The target is a DUF3558 family protein from Gordonia.

Target sequence: MQRSRRGLGFAALVLCAITGCSNPTETRNSVPSSSAKPTLRQVDDAGVRLPFDTKFPDRWNQANNGTRYEPCTALLPTELARLGVDATSVRDAAGTNAQTLRGCEWAYRGTEVPARWFVSQFVGNSVGLEEDKRKKSSETYVWLPDVRISGRTAGVHYTASGRYCVTYVQSGRAAVNTMVSVSGRTPPPPSKICDRALAFTRATIGKMPL

Starting minibinder sequence: MKKIVDLTDLGVDPDYVLFLVEHYLQPKGQYESLKSIELKFSDDDDPKQPTSDDLEKIFKRVDEALK

A model of the two together, with the target as the first chain:
């Protein structure tokens, strides 16, 4: 319970915003206005701001609306740092408006330039893990045994090339996929890549609605 | 007969891009359309993770190939 000091009652000039009669020069910098006319949505369903300004009006759409979970707001910078992830490296995983996958990507911290390790987390509607396994049954994919995390099932697969590992968690009508990838001439064993994918999954799964 | 999606100018990681294209097509009901295209990558032994601009080009070229 907050102490009711009523700090919000002093924005008297707000009353002119609708009519356009206000003092235009002033106070624009006092509070970031969320009342701007149909600007691009910059917040998740809980009102938490994205760590960047998205340019895509349809970033959230009917192909990725099966969960309210938002990868980009799931972890604080200190939580990302604990995973070895460089929070300042964050980028929108959307590359086009109305992209069916939404989410974020980050680089891992390290001494290499350019960075060699990346994690992405994506949301896209999906009927289930078993259907995903059926569709990814070619020799390109190597499925590991499912992992139990906090009473939930996470699917895990890597590619035969050995350069990425992906986890799958069902959240409502959507898949939350966590992909860790590594570049370089000699990638580490897939188990090392999957360890990072699972660590990120464990850190975020508690925020994914059932 | 497969249509070529030429990505050789981007220097991007084939596995990363394949994953993104699969998940781009799957929610659209177009997952089987992967059989109709071939993604062609550079022969780079140290490919990069695609940028947002790379993704825009990739998905545009995929959509064009599937018309």
């Amino acid at each position: 319970m907050q102490r009711s000091r009523r700090g919000l009652g002093f924005a008297a000039l707000v009353l002119c915003a609708i009519t356009g009669c206000s003092n235009p020069t002033e106070t624009r910098n006092s509070v970031p206005s969320s009342s701007a006319k149909p600007t691009l949505r910059q917040v998740d369903d809980a009102g938490v701001r994205l760590p960047f300004d998205t340019k895509f009006p349809d970033r959230w759409n009917q192909a990725n609306n099966g969960t309210r979970y938002e990868p980009c707001t799931a972890l604080l910078p200190t939580e990302l740092a604990r995973l070895g992830v460089d929070a300042t490296s964050v980028r929108d995983a959307a590359g086009t408006n109305a992209q069916t996958l939404r989410g974020c990507e980050w680089a891992y911290r390290g001494t290499e330039v350019p960075a060699r390790w990346f994690v992405s987390q994506f949301v896209g509607n999906s009927v289930g893990l078993e259907e995903d396994k059926r569709k990814k049954s070619s020799e390109t994919y190597v499925w590991l045994p499912d992992v139990r995390i906090s009473g939930r099932t996470a699917g895990v697969h890597y590619t035969a090339s050995g350069r990425y590992c992906v986890t799958y968690v069902q959240s409502g009508r959507a898949a939350v996929n966590t992909m860790v990838s590594v570049s370089g001439r000699t990638p580490p064993p897939p188990s090392k890549i999957c360890d990072r994918a699972l660590a990120f999954t464990r850190a975020t799964i508690g925020k994914m609605p059932l | 007969m497969k249509k070529i999606v030429d990505l050789t100018d981007l220097g991007v990681d084939p596995d990363y891009v394949l994953f993104l294209v699969e998940h781009y097509l799957q929610p659209k009901g177009q997952y089987e359309s992967l059989k109709s295209i071939e993604l062609k990558f550079s022969d780079d032994d140290d490919p990069k993770q695609p940028t947002s601009d790379d993704l825009e080009k990739i998905f545009k070229r995929v959509d064009e190939a599937l018309k």

All structures and effects on binding here are computed from a model's assessment of the interface, not measured.

Problem: What do Y16W, F19L and T51E together do to the starting binder?

Solution: They are predicted to impair binding. Binder Y16 hydrogen-bonds to target E105 and S120, F19 nestles among target F122, Y164, V166, N177 and M179, and T51 only grazes target R91. The mutant cannot be placed reliably on the target. Disturbing the two aromatic contacts in the first helix is a plausible cause, but no substitution is isolated. The starting design remains the parent sequence.

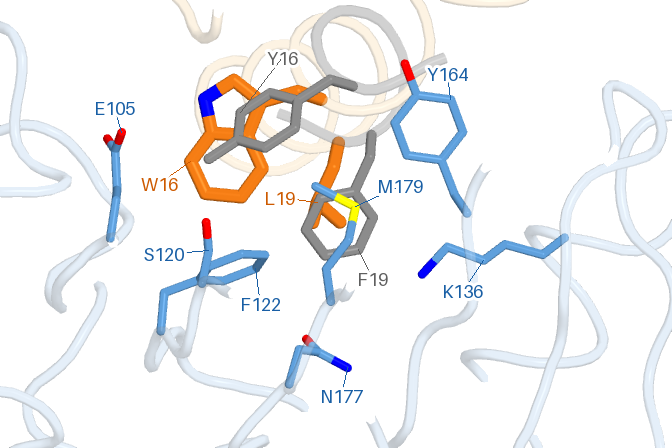
Y16W and F19L, with old side chains in gray, new ones in orange, and target residues including E105, F122 and M179 in blue. These views use one predicted model apiece and draw its polar contacts as dashes; the text counts only contacts that most of the models share.

Problem: How does F59N, in the binder's third helix, fare?

Solution: Predicted binding is reduced, so F59 stays. Its ring rests against target Q99, whereas with a small, polar asparagine the model finds no convincing arrangement. The ring may support the interface, the binder's own fold, or both.

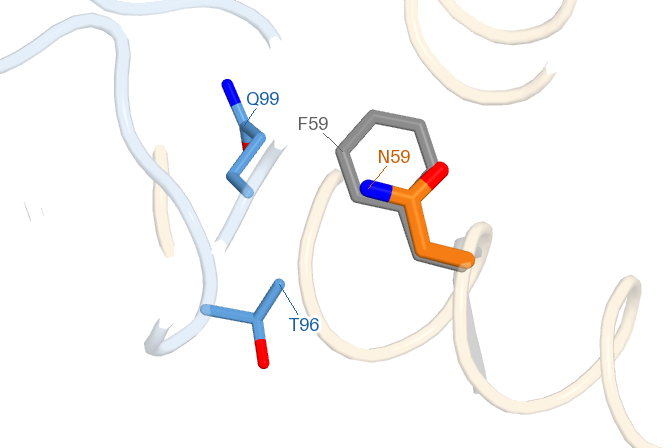
F59N, overlaid on the parent's pose, near target T96 and Q99.

Problem: What follows from L20K in the first helix?

Solution: Predicted affinity falls, and the substitution is dropped. Binder L20 lies against target F122, and the lysine mutant has no dependable pose. A charged group is probably a poor match for this hydrophobic patch.

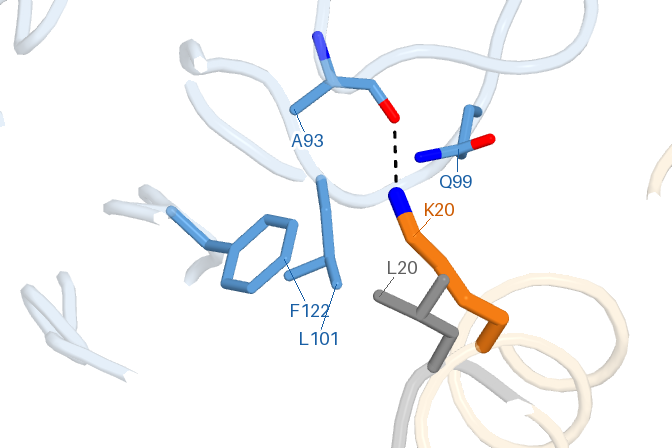
L20K beside target Q99, L101 and F122.

Problem: What is the effect of L55E in the third helix?

Solution: Predicted binding is about unchanged, and L55 is retained. The leucine touches target G95, while the glutamate sits near the similarly charged target E105. The binder shifts, which may help it accommodate the charge.

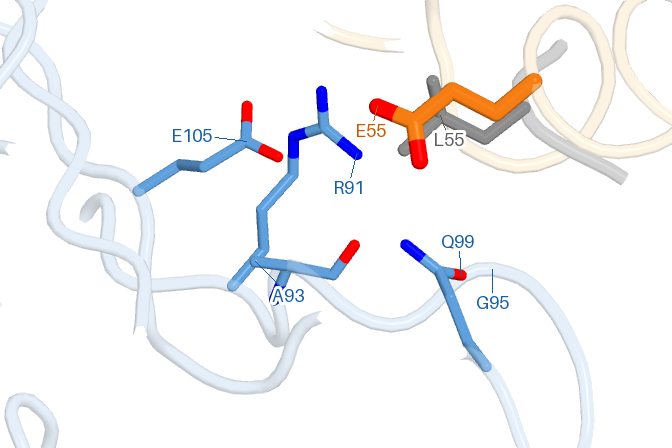
L55E with target R91, G95 and E105.

Problem: How does the mutant with E22D, K28N and D53R compare with the parent sequence?

Solution: The modelled interaction is about as strong, so the parent sequence stands. Binder E22 gives up its hydrogen bond to target Y141, and K28 and D53 lose glancing contacts with target T100 and K55. As the pose moves, binder D13 and Y16 settle against target Y164, though Y16 loses its bond to target S120. These gains and losses may cancel.

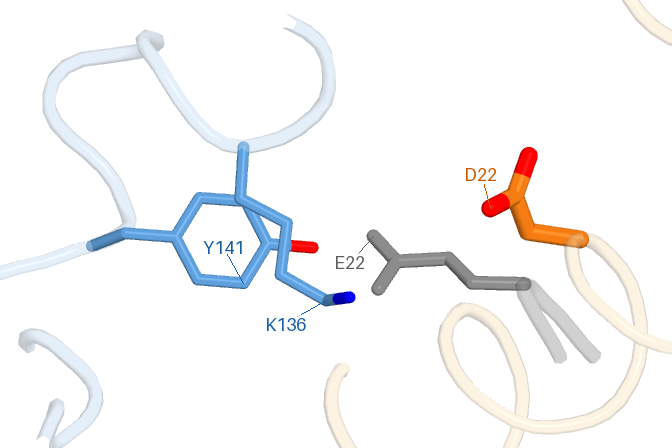
E22D near target K136 and Y141.

Problem: What happens when Y16R, H23S and Q49R are combined?

Solution: Predicted affinity rises sharply, and this mutant becomes the parent sequence. R16 in the first helix and R49 in a loop both replace hydrogen bonds to target E105 with salt bridges, and R16 preserves the bond to target S120. S23 still contacts target T100 and L101 but lacks the histidine's bond to target K136, which now pairs with binder E22. Positive charge around E105 probably drives the gain, despite R49 lying near target R91, although the three substitutions cannot be separated here.

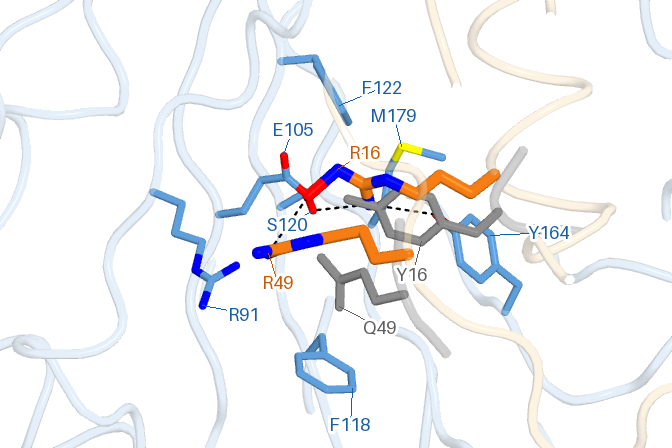
Y16R and Q49R among target residues including R91, E105 and S120.

Problem: What does the reversion S23H do?

Solution: It is predicted to improve binding and is carried forward. The pose shifts, but both residues make a backbone hydrogen bond to target T100 and touch target L101, so the contacts leave the gain unexplained. The result suggests that the preceding mutant succeeds despite its serine.

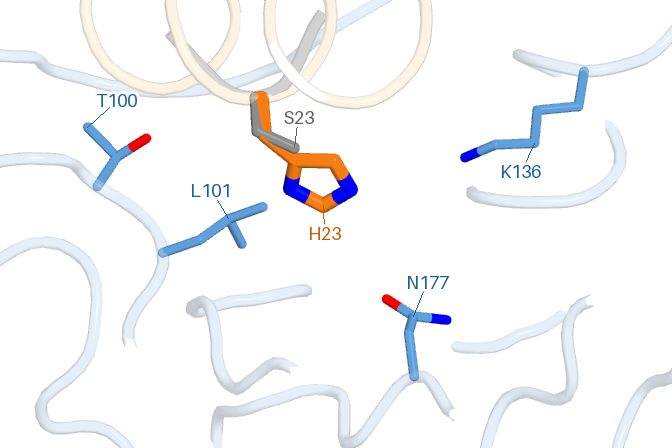
S23H next to target T100, L101 and K136.

Problem: How does Y31G, in the second helix, affect the design?

Solution: The modelled interaction gets weaker, so Y31 is kept. The tyrosine lies along target K135 and hydrogen-bonds to its backbone, while glycine makes no lasting contact. Binder Q26 moves against K135, but the salt bridge from binder E22 to target K136 disappears, as does the contact of binder F59 with target T96. Glycine may also loosen the helix.

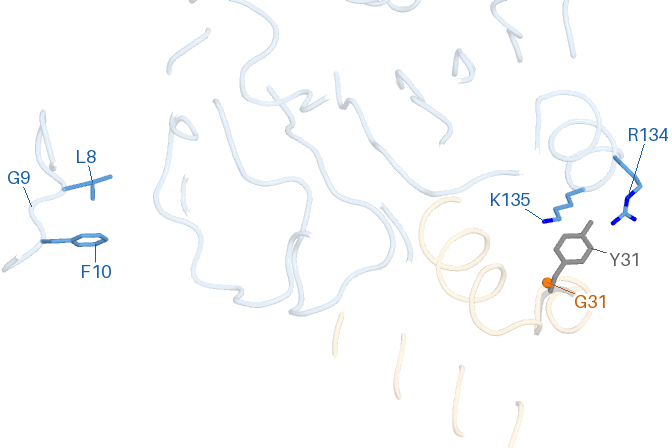
Y31G with target residues including R134 and K135.

Problem: And what of Y31H?

Solution: Predicted affinity holds roughly level, and Y31 stays. Histidine loses the hydrogen bond but still leans on target K135, while binder D46 gains a bond to the backbone of target G184. Alongside the glycine result, this suggests that having a ring matters more than having the hydroxyl.

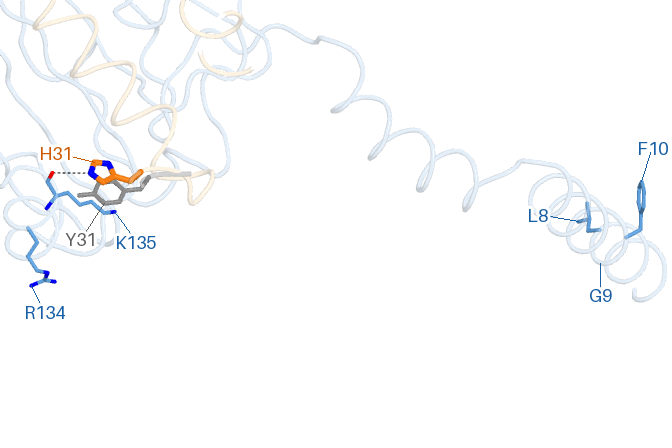
Y31H near target F10, R134 and K135.

Problem: What comes of R16M, Q26K and P27D, all in the first helix?

Solution: Predicted binding is greatly reduced, and none is adopted. M16 only brushes the site, forfeiting the salt bridge to target E105 and the hydrogen bond to target S120. K26 keeps a bond to the backbone of target N125, and D27 still touches target T100 but no longer A63. Binder E22 also loses its salt bridge. Removal of the arginine is the likeliest cause, though the other substitutions may contribute.

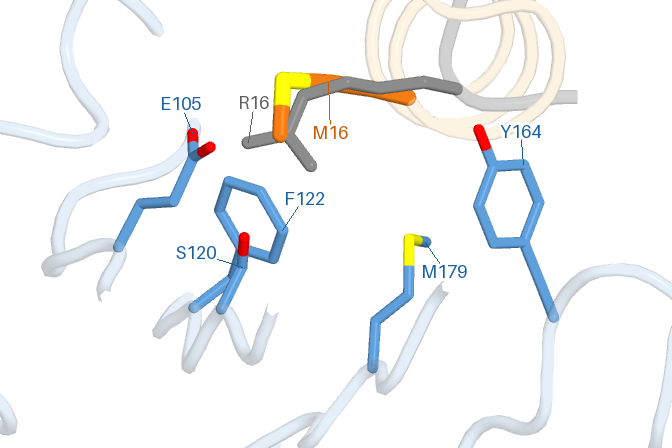
R16M amid target E105, S120, F122, Y164 and M179.

Problem: What is the outcome of H23Y, Y24V and I37R?

Solution: Predicted affinity falls steeply, and the mutant is discarded. In the parent sequence, H23 engages target T100 and L101, Y24 skims T100, and I37 sits in a strand without lasting target contact. The mutant has no trustworthy pose to examine. Tyrosine might crowd position 23, or arginine might disturb the binder's fold.

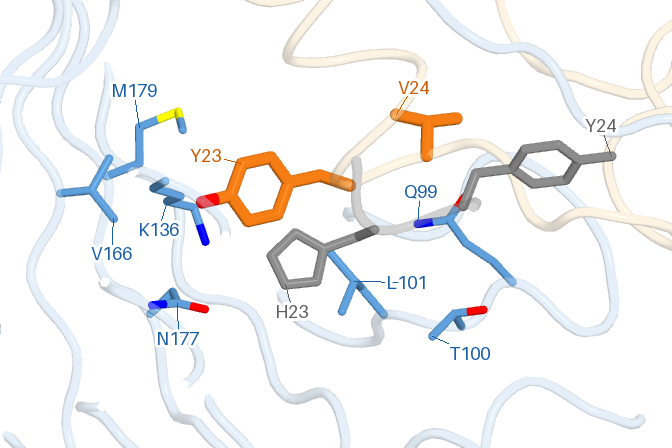
H23Y and Y24V with target residues including T100 and L101.

Problem: How do K28Q, I37L and S52Q fare together?

Solution: They are predicted to impair binding severely and are set aside. Binder positions 28 and 37 make no stable target contact before or after. In the third helix, Q52 trades serine's hydrogen bond to the backbone of target G95 for one to target A94 and adds packing with target F56. The pose shifts, and binder R49 gains a bond to target S181. These contacts do not account for so large a loss.

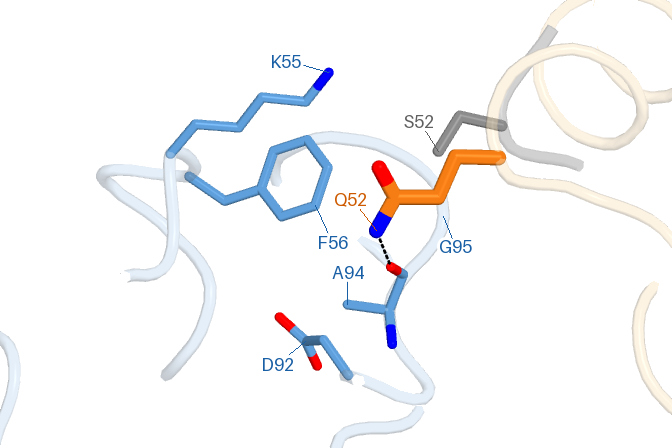
S52Q beside target F56, A94 and G95.

Problem: What do D15E and P27A do in the first helix?

Solution: The modelled interaction gets stronger, and both join the parent sequence. E15 keeps the hydrogen bonds to target T159 and S161, and A27 still touches target T100. In the adjusted pose, binder L20 reaches target L101 and binder H23 packs against T100, while binder S52 and F59 lose some packing. The longer acid or the removal of a helix-straining proline may seat the helix better, but neither is tested alone.

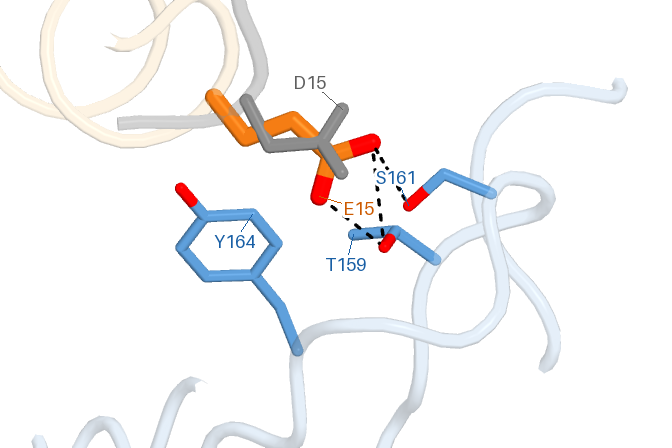
D15E with target T159, S161 and Y164.

Problem: What results from L18Y, R49Q and L55Y?

Solution: Predicted binding drops heavily, so the parent sequence is unaltered. Binder R49 forms a salt bridge with target E105, rests on target F118 and bonds to target S181, whereas Q49 merely grazes target Y164. Y18 loses a faint contact with target Y141, and Y55 still meets target G95. The missing arginine is the main suspect.

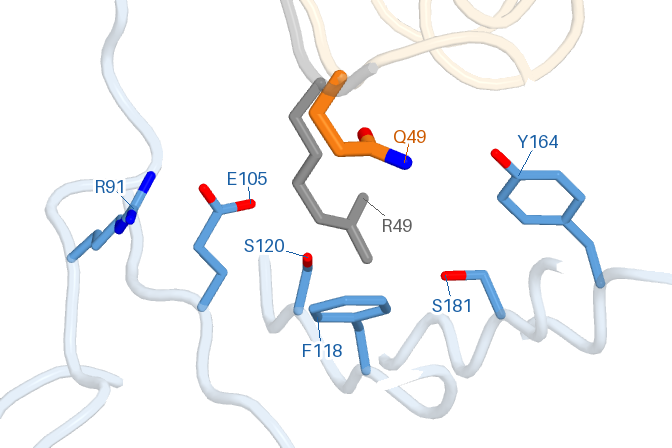
R49Q among target residues including E105, F118 and S181.

Problem: What does L55Y do alone?

Solution: Predicted affinity falls, and L55 remains. Y55 touches target T96 as well as G95, and binder R49 now presses against the like-charged target R91, which may be unfavorable. The loss is smaller than in the triple mutant, implying that R49Q, L18Y or both do further harm there.

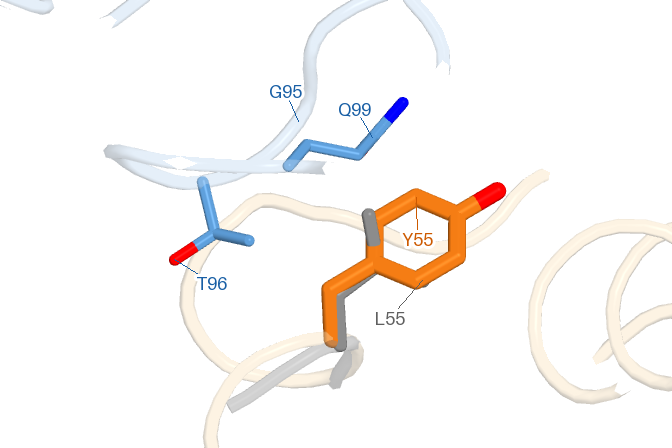
L55Y near target G95, T96 and Q99.

The best design overall carries D15E, Y16R, P27A and Q49R, and is predicted to bind far better than the start, with a confidently modelled interface.

Final sequence: MKKIVDLTDLGVDPERVLFLVEHYLQAKGQYESLKSIELKFSDDDDPKRPTSDDLEKIFKRVDEALK

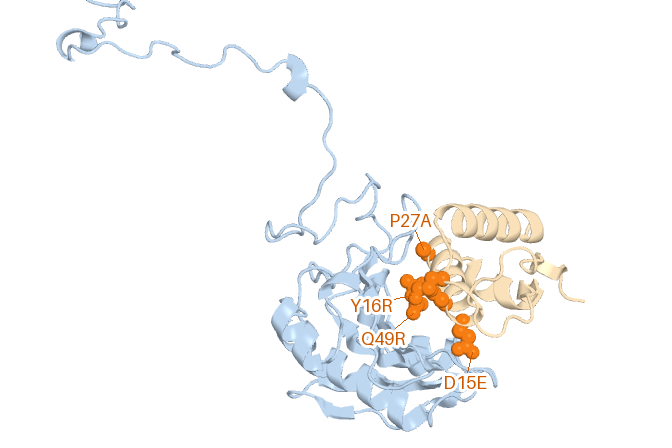
The final complex, with the target in pale blue, the binder in pale orange, and side chains that differ from the start as orange spheres.

Against this target, the predictions favor arginines at binder positions 16 and 49, both paired with target E105 and hydrogen-bonded to target S120 and S181, respectively. Beside them, hydrophobic binder residues F19 and L20 cover target L101 and F122, and histidine is preferred to serine at position 23, against target T100 and L101. The favored design also has glutamate at 15 for target T159 and S161, alanine at 27 against T100, and a ring at 31 along target K135. In the third helix, it keeps S52 and L55 against target G95.

The predictions argue against lysine at binder position 20, glycine at 31, tyrosine at 55 and asparagine at 59. With less certainty, since these come from combined substitutions, they also discourage replacing either arginine, shrinking F19, or enlarging H23 or S52.